Reading a minibinder's interface with a UspA domain, one mutation at a time

The target is a UspA domain-containing protein from Actinomycetes: MYTVALLIERPLSALDADQVVALHEGLDEPVTYQVLMPVPSTPHLMAMSLGSLGAGQVVPPTSAEVIQEAGDEARAEAEEGLSSSARLLLDRRQQVETTLTHDEPVHALTELVARTGAAEAIIMTEPHLVQEFFHLDWTSRAKRHLDVPTLHLLEQVPFSGQAL

The starting binder is a minibinder of 80 residues: MLDLDIVFEPESPDEVGVIFTVRGLKVAFDVPRSHVVGNERKRRDVAAAADRYARLTLRQLGYPPDTTLRIIVENRLGNQ

This is the structural model for those sequences.
């Protein structure tokens, strides 16, 4: 059994699923994908809102009810995205297990790798978010804490386009 | 027959960059230093991963799946 830990920020596209599966073609053993998706935290949700200020200057509501509703929606969206991502891999005849986490993504990925014995990790991020400091720090911190090979992929980009 | 160049390069005290080049395209992934220093089995696994990634690159460039690769390894980790 060859286990791959796959951290996704957004739901896989069909291209993403094709690329991930193609990276492991030719292994002599079955592959299991352990797909991990974080739910954005309240500070992250607010940071994303501020990062879009060029499109509109929205002052966040202060009520606990609005914050709770945003968190509930983020969880539901992540659950749906994780389910659709698993479907894409299952449709490609892969073994898949899924994990949703409210924990910090690097910590959650490290724990997942240790728990499952994953032989490698793949981190998939949105291209424009990779340029932001805190997302770059997130990826760099994952590499420092994992004891397995780690590949960082940009979403919706073919592997030949991932060139340095 | 095409060359697959694999370079092991220090990224940090605990991390090694694996840079592979095929047909002028460079792709990289990072591994723990312990996977390429003092651990022959893990080092072979790293090389096998680079080979798989290179073959995917070649397939997307239109090369046949049975294209022969000559693997050329350069170790830039230095003497310790």
């Amino acid at each position: 059994m060859y286990t791959v830990a796959l951290l996704i920020e957004r739901p896989l596209s069909a291209l993403d699923a094709d690329q991930v599966v193609a990276l492991h073609e030719g292994l002599d053993e079955p592959v299991t994908y352990q797909v991990l998706m974080p739910v954005p935290s309240t500070p992250h949700l607010m940071a994303m809102s501020l990062g879009s200020l060029g499109a509109g200057q929205v002052v966040p509501p202060t009520s606990a009810e609005v914050i709770q509703e945003a968190g509930d929606e983020a969880r539901a969206e992540a659950e749906e995205g994780l389910s659709s991502s698993a479907r894409l891999l299952l449709d490609r005849r892969q073994q898949v297990e899924t994990t949703l986490t409210h924990d910090e993504p690097v910590h959650a990925l490290t724990e997942l790798v240790a728990r499952t014995g994953a032989a490698e990790a793949i981190i998939m991020t949105e291209p424009h978010l990779v340029q932001e400091f805190f997302h770059l720090d997130w990826t760099s911190r994952a590499k420092r804490h994992l004891d397995v090979p780690t590949l960082h992929l940009l979403e919706q980009v073919p592997f030949s386009g991932q060139a340095l | 027959m095409l060359d697959l160049d694999i370079v092991f390069e220090p990224e940090s005290p605990d991390e090694v960059g694996v840079i592979f080049t095929v047909r002028g395209l460079k792709v990289a992934f990072d591994v723990p230093r312990s996977h390429v220093v003092g651990n022959e089995r893990k080092r072979r696994d790293v090389a096998a991963a680079a080979d798989r990634y290179a073959r995917l690159t070649l397939r997307q460039l239109g090369y046949p799946p049975d294209t022969t690769l000559r693997i050329i390894v350069e170790n830039r980790l230095g003497n310790q």

The site combines a strand, nearby helices and the loops around them. The binder's third strand makes backbone hydrogen bonds with target Thr150 and Leu164, and sets side chains against target Lys143, Pro149 and Leu151. The binder's first helix covers a hydrophobic patch formed by target Ala22, Leu23 and Phe159, and also reaches the target's polar Gln19, Glu25 and Ser160.

All structures here are computed, and every effect on binding is a judgment drawn from a prediction of the interface, with nothing measured. Each trial makes one mutation in the baseline, the best design so far, and is ranked against it. A mutation is carried forward only if it ranks higher.

Trial 1 changes binder isoleucine 19 to valine, and the variant ranks lower. Ile19 sits on the second strand and has no steady contact with the target, yet with valine the binder can no longer be placed with confidence. The contacts don't explain this, though the lost methyl group may matter to the binder's own packing. Isoleucine stays.

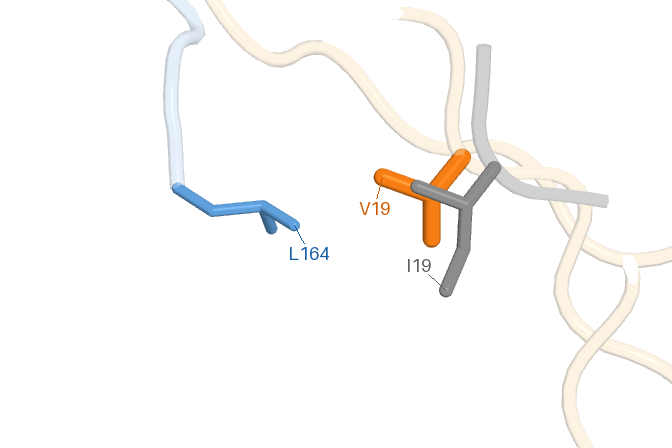
Binder isoleucine 19 to valine, with the old side chain in gray, the new one in orange and target Leu164 in blue. Dashes in these pictures mark polar contacts in a single prediction; only those that persist from model to model count as bonds in the text.

Trial 2 takes binder phenylalanine 29 to tyrosine, which is expected to hurt. Phe29, on the third strand, rests against target Leu151, while the tyrosine variant has no reliable predicted position on the target. Tyrosine adds only a hydroxyl, so a plausible reading is that this polar group is hard to accommodate beside a leucine. The starting design remains the baseline.

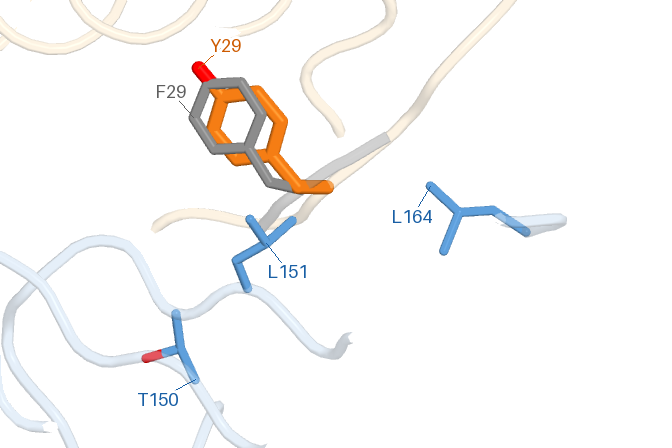
Binder phenylalanine 29 to tyrosine, with target Thr150, Leu151 and Leu164.

In trial 3, binder glutamate 15 goes to lysine, and the design ranks far higher. From the second strand, Glu15 lay against target Lys143. Lys15 instead donates a hydrogen bond to the backbone of target Leu146. Farther away, binder Gln60 gains contact with target Pro158, and binder Leu61 with target Ser160.

Lysine's amine can bond to a backbone carbonyl, which a charged glutamate cannot do. The mutation also puts a positive charge in place of a negative one near target Asp147, and both effects probably contribute. Lys15 becomes part of the baseline.

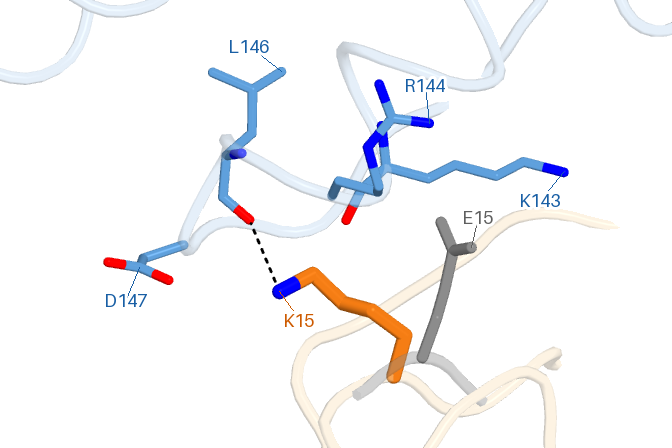
Binder glutamate 15 to lysine, with target Lys143, Arg144, Leu146 and Asp147.

Trial 4 changes binder arginine 52 to lysine and ranks far lower. In the baseline, Arg52 reaches from the first helix to hydrogen bond with the backbone of target Leu23 and touch target Gly26 and Leu27. With lysine, the modelled complex becomes uncertain. Both side chains are positive, which suggests that arginine's reach or its flat guanidinium group supplies something that charge alone does not. Arginine is kept.

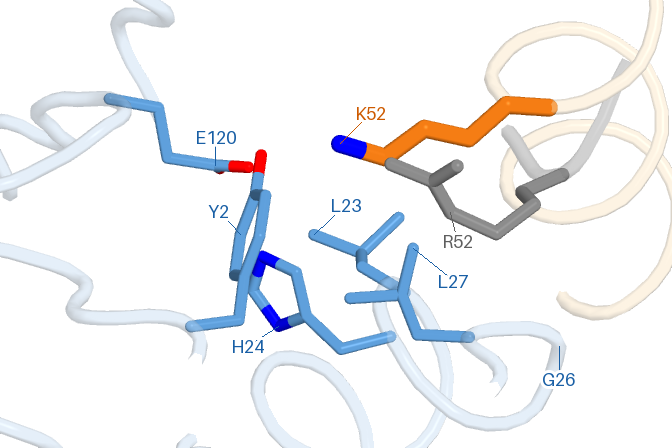
Binder arginine 52 to lysine, overlaid on the baseline's pose, with target Leu23, Gly26, Leu27 and Glu120.

Trial 5, binder arginine 52 to histidine, is expected to hurt a great deal. The prediction offers no trustworthy arrangement from which to read new contacts. Histidine is much shorter than arginine and usually neutral, so it may be unable to span the gap to target Leu23 and Leu27. The baseline is unchanged.

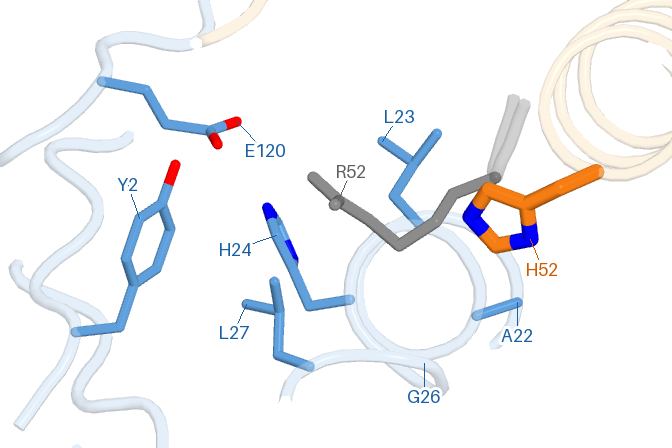
Binder arginine 52 to histidine, with target Leu23, His24, Gly26, Leu27 and Glu120.

Trial 6 turns binder glutamine 60 to isoleucine, and the result falls far below the baseline. Gln60, on the first helix, hydrogen bonds with target Gln19 and Ser160 and with the backbone of target Phe159 and Ser160. It also nestles against target Pro158 and Phe159. The isoleucine variant cannot be placed reliably. Its branched hydrocarbon side chain can neither donate nor accept a hydrogen bond, a likely reason for the drop, and the mutation is discarded.

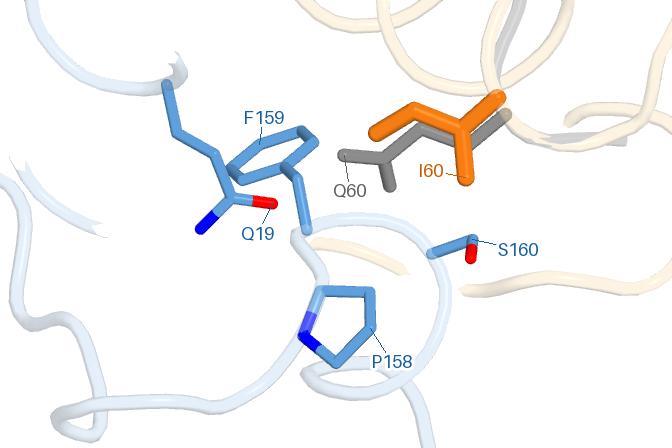
Binder glutamine 60 to isoleucine, overlaid on the baseline's pose, with target Gln19, Pro158, Phe159 and Ser160.

In trial 7, binder arginine 59 goes to proline, which ranks far lower. Arg59 forms a salt bridge with target Glu25, and with proline there it is unclear how the binder sits. Proline removes the charge and also lacks the backbone NH that a helix uses for its own hydrogen bonds. Either the lost bridge or a distorted first helix could be responsible, and this trial cannot separate them. Arg59 stays.

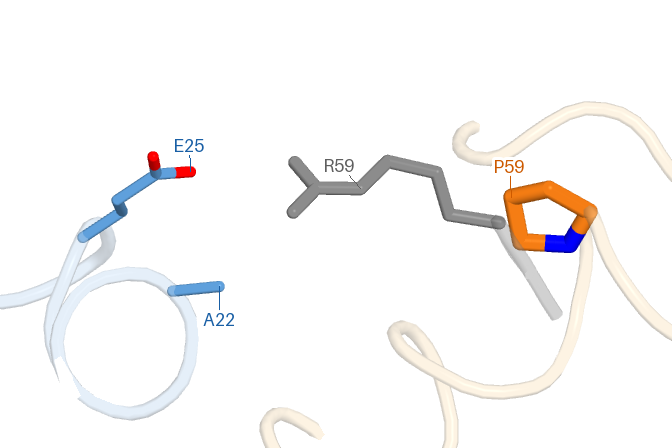
Binder arginine 59 to proline, with target Ala22 and Glu25.

Trial 8 changes binder histidine 35 to tryptophan and is expected to hurt badly. His35 lies in a loop after the third strand and leans on target Pro149. The tryptophan variant yields no dependable model of the complex. Aromatic rings often pair well with proline, but the fused rings of tryptophan may be too large for this spot. Histidine is retained.

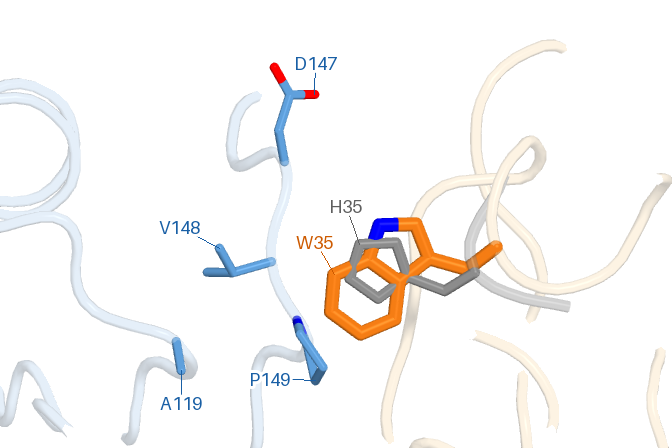
Binder histidine 35 to tryptophan, with target Ala119, Asp147, Val148 and Pro149.

With trial 9, binder glutamine 60 to methionine, the design ranks far lower, and its placement on the target is in doubt. Methionine is unbranched and close to glutamine in size, so isoleucine's awkward shape is unlikely to be the whole story at this position. Both replacements lack the amide that bonds to target Gln19, Phe159 and Ser160, which points to those hydrogen bonds as the important feature. The baseline keeps Gln60.

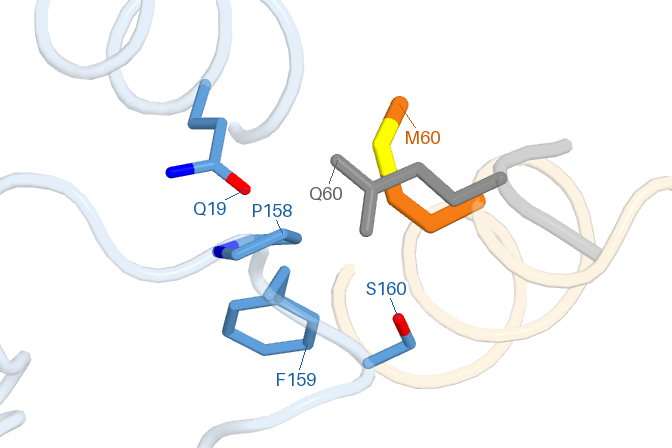
Binder glutamine 60 to methionine, with target Gln19, Pro158, Phe159 and Ser160.

Trial 10 takes binder leucine 25 to tyrosine and ranks about the same. Leu25, on the third strand, touches target Ala163. Tyr25 only grazes target Ser160, and binder Arg52 loses its contact with target Gly26. The leucine's contact therefore seems to contribute little. With no gain from the mutation, Leu25 stays.

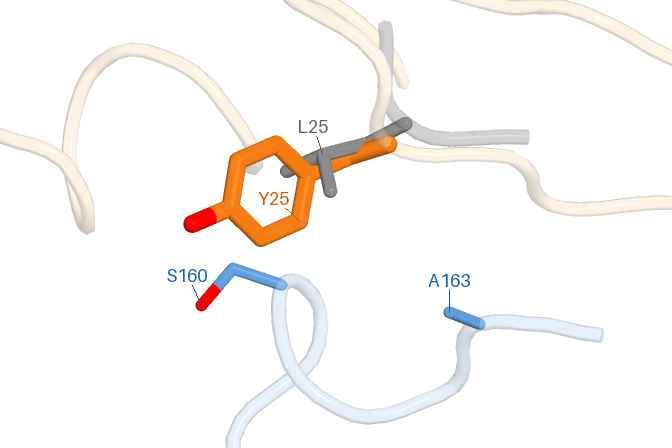
Binder leucine 25 to tyrosine, with target Ser160 and Ala163.

Trial 11 changes binder leucine 56 to tryptophan, and the ranking drops sharply. Leu56 projects from the first helix into the hydrophobic patch, among target Gln19, Ala22, Leu23 and Phe159. No convincing bound arrangement emerges for tryptophan. A space that fits leucine probably cannot take so much extra bulk without pushing the helix away, and the mutation is dropped.

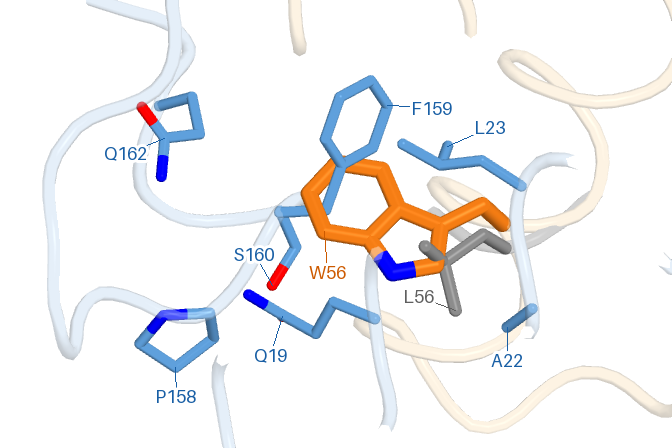
Binder leucine 56 to tryptophan, overlaid on the baseline's pose, with target Gln19, Ala22, Leu23 and Phe159.

In trial 12, binder aspartate 30 goes to threonine, which is expected to help. Asp30, on the third strand, lay against target Lys143, formed a salt bridge with it, and paired its backbone with that of target Thr150. Thr30 gives up the salt bridge but keeps the packing and the backbone hydrogen bond. Elsewhere, binder Arg52 loses touch with target Gly26.

The contacts alone don't account for the gain. Threonine favors strands much more than aspartate does, so it may steady the backbone pairing, and salt bridges exposed to water are often worth little. Thr30 joins Lys15 in the baseline.

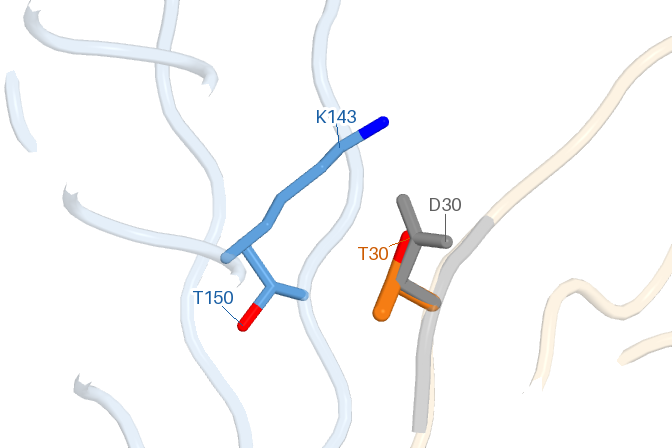
Binder aspartate 30 to threonine, with target Lys143 and Thr150.

Trial 13, binder valine 27 to histidine, ranks higher. Val27, also on the third strand, touched target Phe159. His27 holds that contact and extends to target Ala163. Binder Phe29 now reaches target Pro149 as well, and binder Tyr53 gains a hydrogen bond to target Glu120. The longer, flat side chain may cover this surface more fully, although the benefit could also come from the adjustments around it. His27 is carried forward with Lys15 and Thr30.

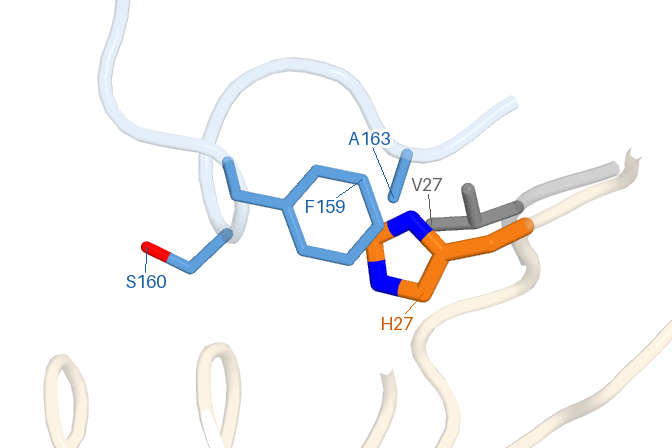
Binder valine 27 to histidine, with target Phe159, Ser160 and Ala163.

Trial 14 changes binder arginine 52 to proline and is expected to hurt. In this baseline Arg52 simply rests on target Leu27, whereas Pro52 meets target Leu23. Binder His27 gains a hydrogen bond to the backbone of target Phe159, and binder Leu61 touches target Ser160. In exchange, binder Phe29 parts from target Pro149, binder Leu56 parts from target Ala22, and binder Tyr53 loses its bond to target Glu120.

Proline may strain the helix, but lysine and histidine also ranked lower on an earlier baseline. The common thread seems to be the loss of arginine's length and shape, so Arg52 stays.

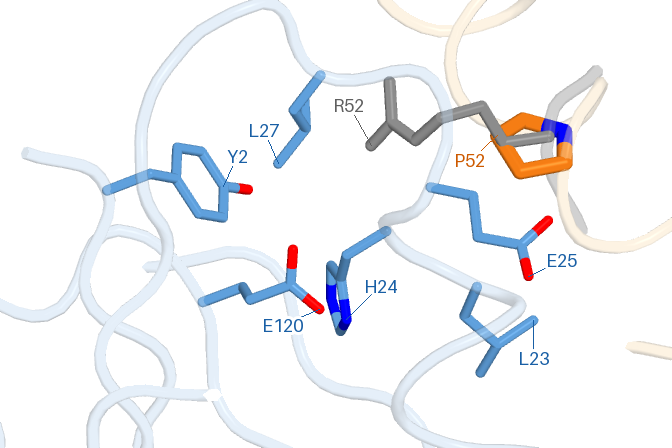
Binder arginine 52 to proline, with target Leu23, His24, Leu27 and Glu120.

Trial 15 takes binder phenylalanine 20 to valine, and the ranking is essentially unchanged. Phe20 reaches from the second strand to target Phe159, while the shorter valine makes no lasting contact. Binder His27 gains a hydrogen bond to the backbone of target Phe159, binder Arg52 picks up target Leu23 and His24, and binder Tyr53 loses its bond to target Glu120. Other binder side chains also surround target Phe159, which may make this ring dispensable. The baseline keeps Phe20.

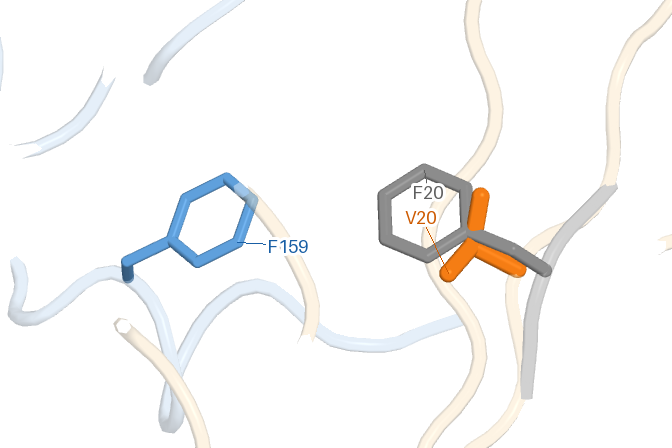
Binder phenylalanine 20 to valine, with target Phe159.

In trial 16, binder leucine 56 goes to lysine, and the variant ranks far lower. Lys56 still touches target Ala22 and Phe159 and adds a salt bridge to target Glu25, but it lacks leucine's contacts with target Gln19 and Leu23. Binder Phe20 and His27 both come away from target Phe159. Binder Lys15 trades a salt bridge with target Asp147 for a hydrogen bond to the backbone of target Arg144, and binder Leu25 and Tyr53 reach target Ser160 and Leu153, respectively.

The new contacts apparently cannot make up for disturbing the hydrophobic patch. Together with the tryptophan result, this suggests that the position needs both moderate size and nonpolar character. Leu56 remains.

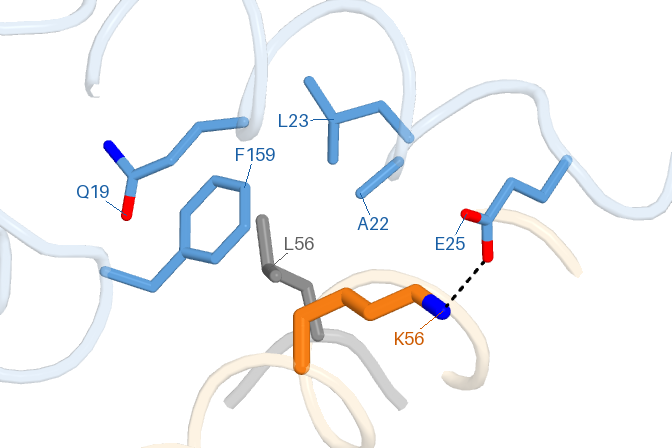
Binder leucine 56 to lysine, with target Gln19, Ala22, Leu23, Glu25 and Phe159.

Trial 17 changes binder histidine 35 to phenylalanine and comes out about level with the baseline. Phe35 sits against target Pro149 just as histidine does, though binder Pro32 loses its own contact with that proline. A single ring of either kind seems to serve here, which fits the idea that tryptophan is too big. The mutation is not carried forward.

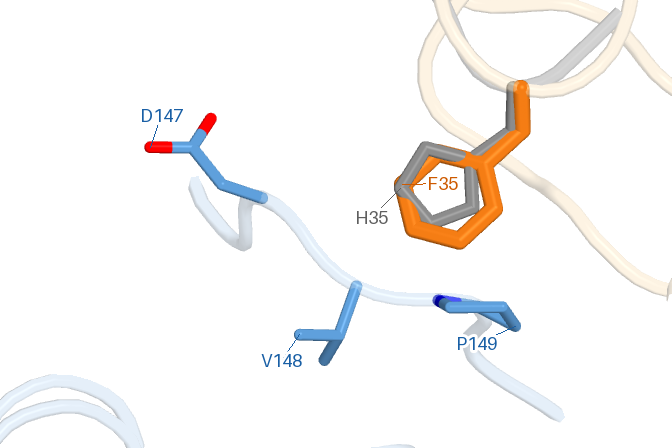
Binder histidine 35 to phenylalanine, with target Asp147, Val148 and Pro149.

The best design overall is the one from trial 13, which combines glutamate 15 to lysine, valine 27 to histidine and aspartate 30 to threonine. It ranks far higher than the start, and its interface is predicted with confidence.

Its sequence is: MLDLDIVFEPESPDKVGVIFTVRGLKHAFTVPRSHVVGNERKRRDVAAAADRYARLTLRQLGYPPDTTLRIIVENRLGNQ

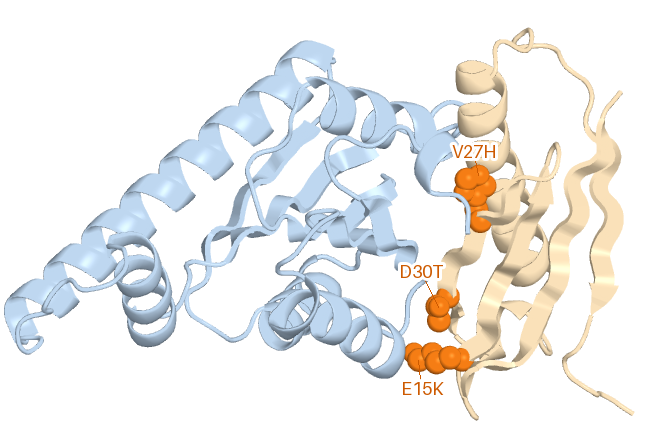
The whole final complex, with the target in pale blue, the binder in pale orange and the side chains that differ from the start as orange spheres.

For this target, the predictions favor a binder that pairs a strand with the backbone of target Thr150 and Leu164 and lays a helix across target Leu23 and Phe159. On that helix, they favor a medium-sized hydrophobic leucine at binder position 56 and a glutamine at 60, whose amide bonds to target Gln19, Phe159 and Ser160. Arginine is preferred to the alternatives tried at 52, beside target Leu27, and at 59, opposite target Glu25. Binder Tyr53 also covers the hydrophobic patch, though no trial tests it.

On the binder's strands, the predictions favor lysine at 15 as a positive hydrogen bond donor near target Leu146 and Asp147, histidine at 27 against target Phe159 and Ala163, a nonpolar phenylalanine at 29 against target Leu151, and a strand-friendly threonine at 30. Loop position 35 suits a single ring against target Pro149, while positions 20 and 25 each tolerate the one substitution tried.

The changes they disfavor in the binder are tryptophan's bulk at 35 or 56, lysine's charge at 56, a nonpolar side chain at 60, a hydroxyl on the ring at 29 and proline in the helix. Even mild-looking swaps, such as lysine at 52 or valine at 19, are expected to hurt. A salt bridge alone is a poor guide at this site, where the predictions appear to reward a well-fitted hydrophobic patch and hydrogen bonds to the target's backbone.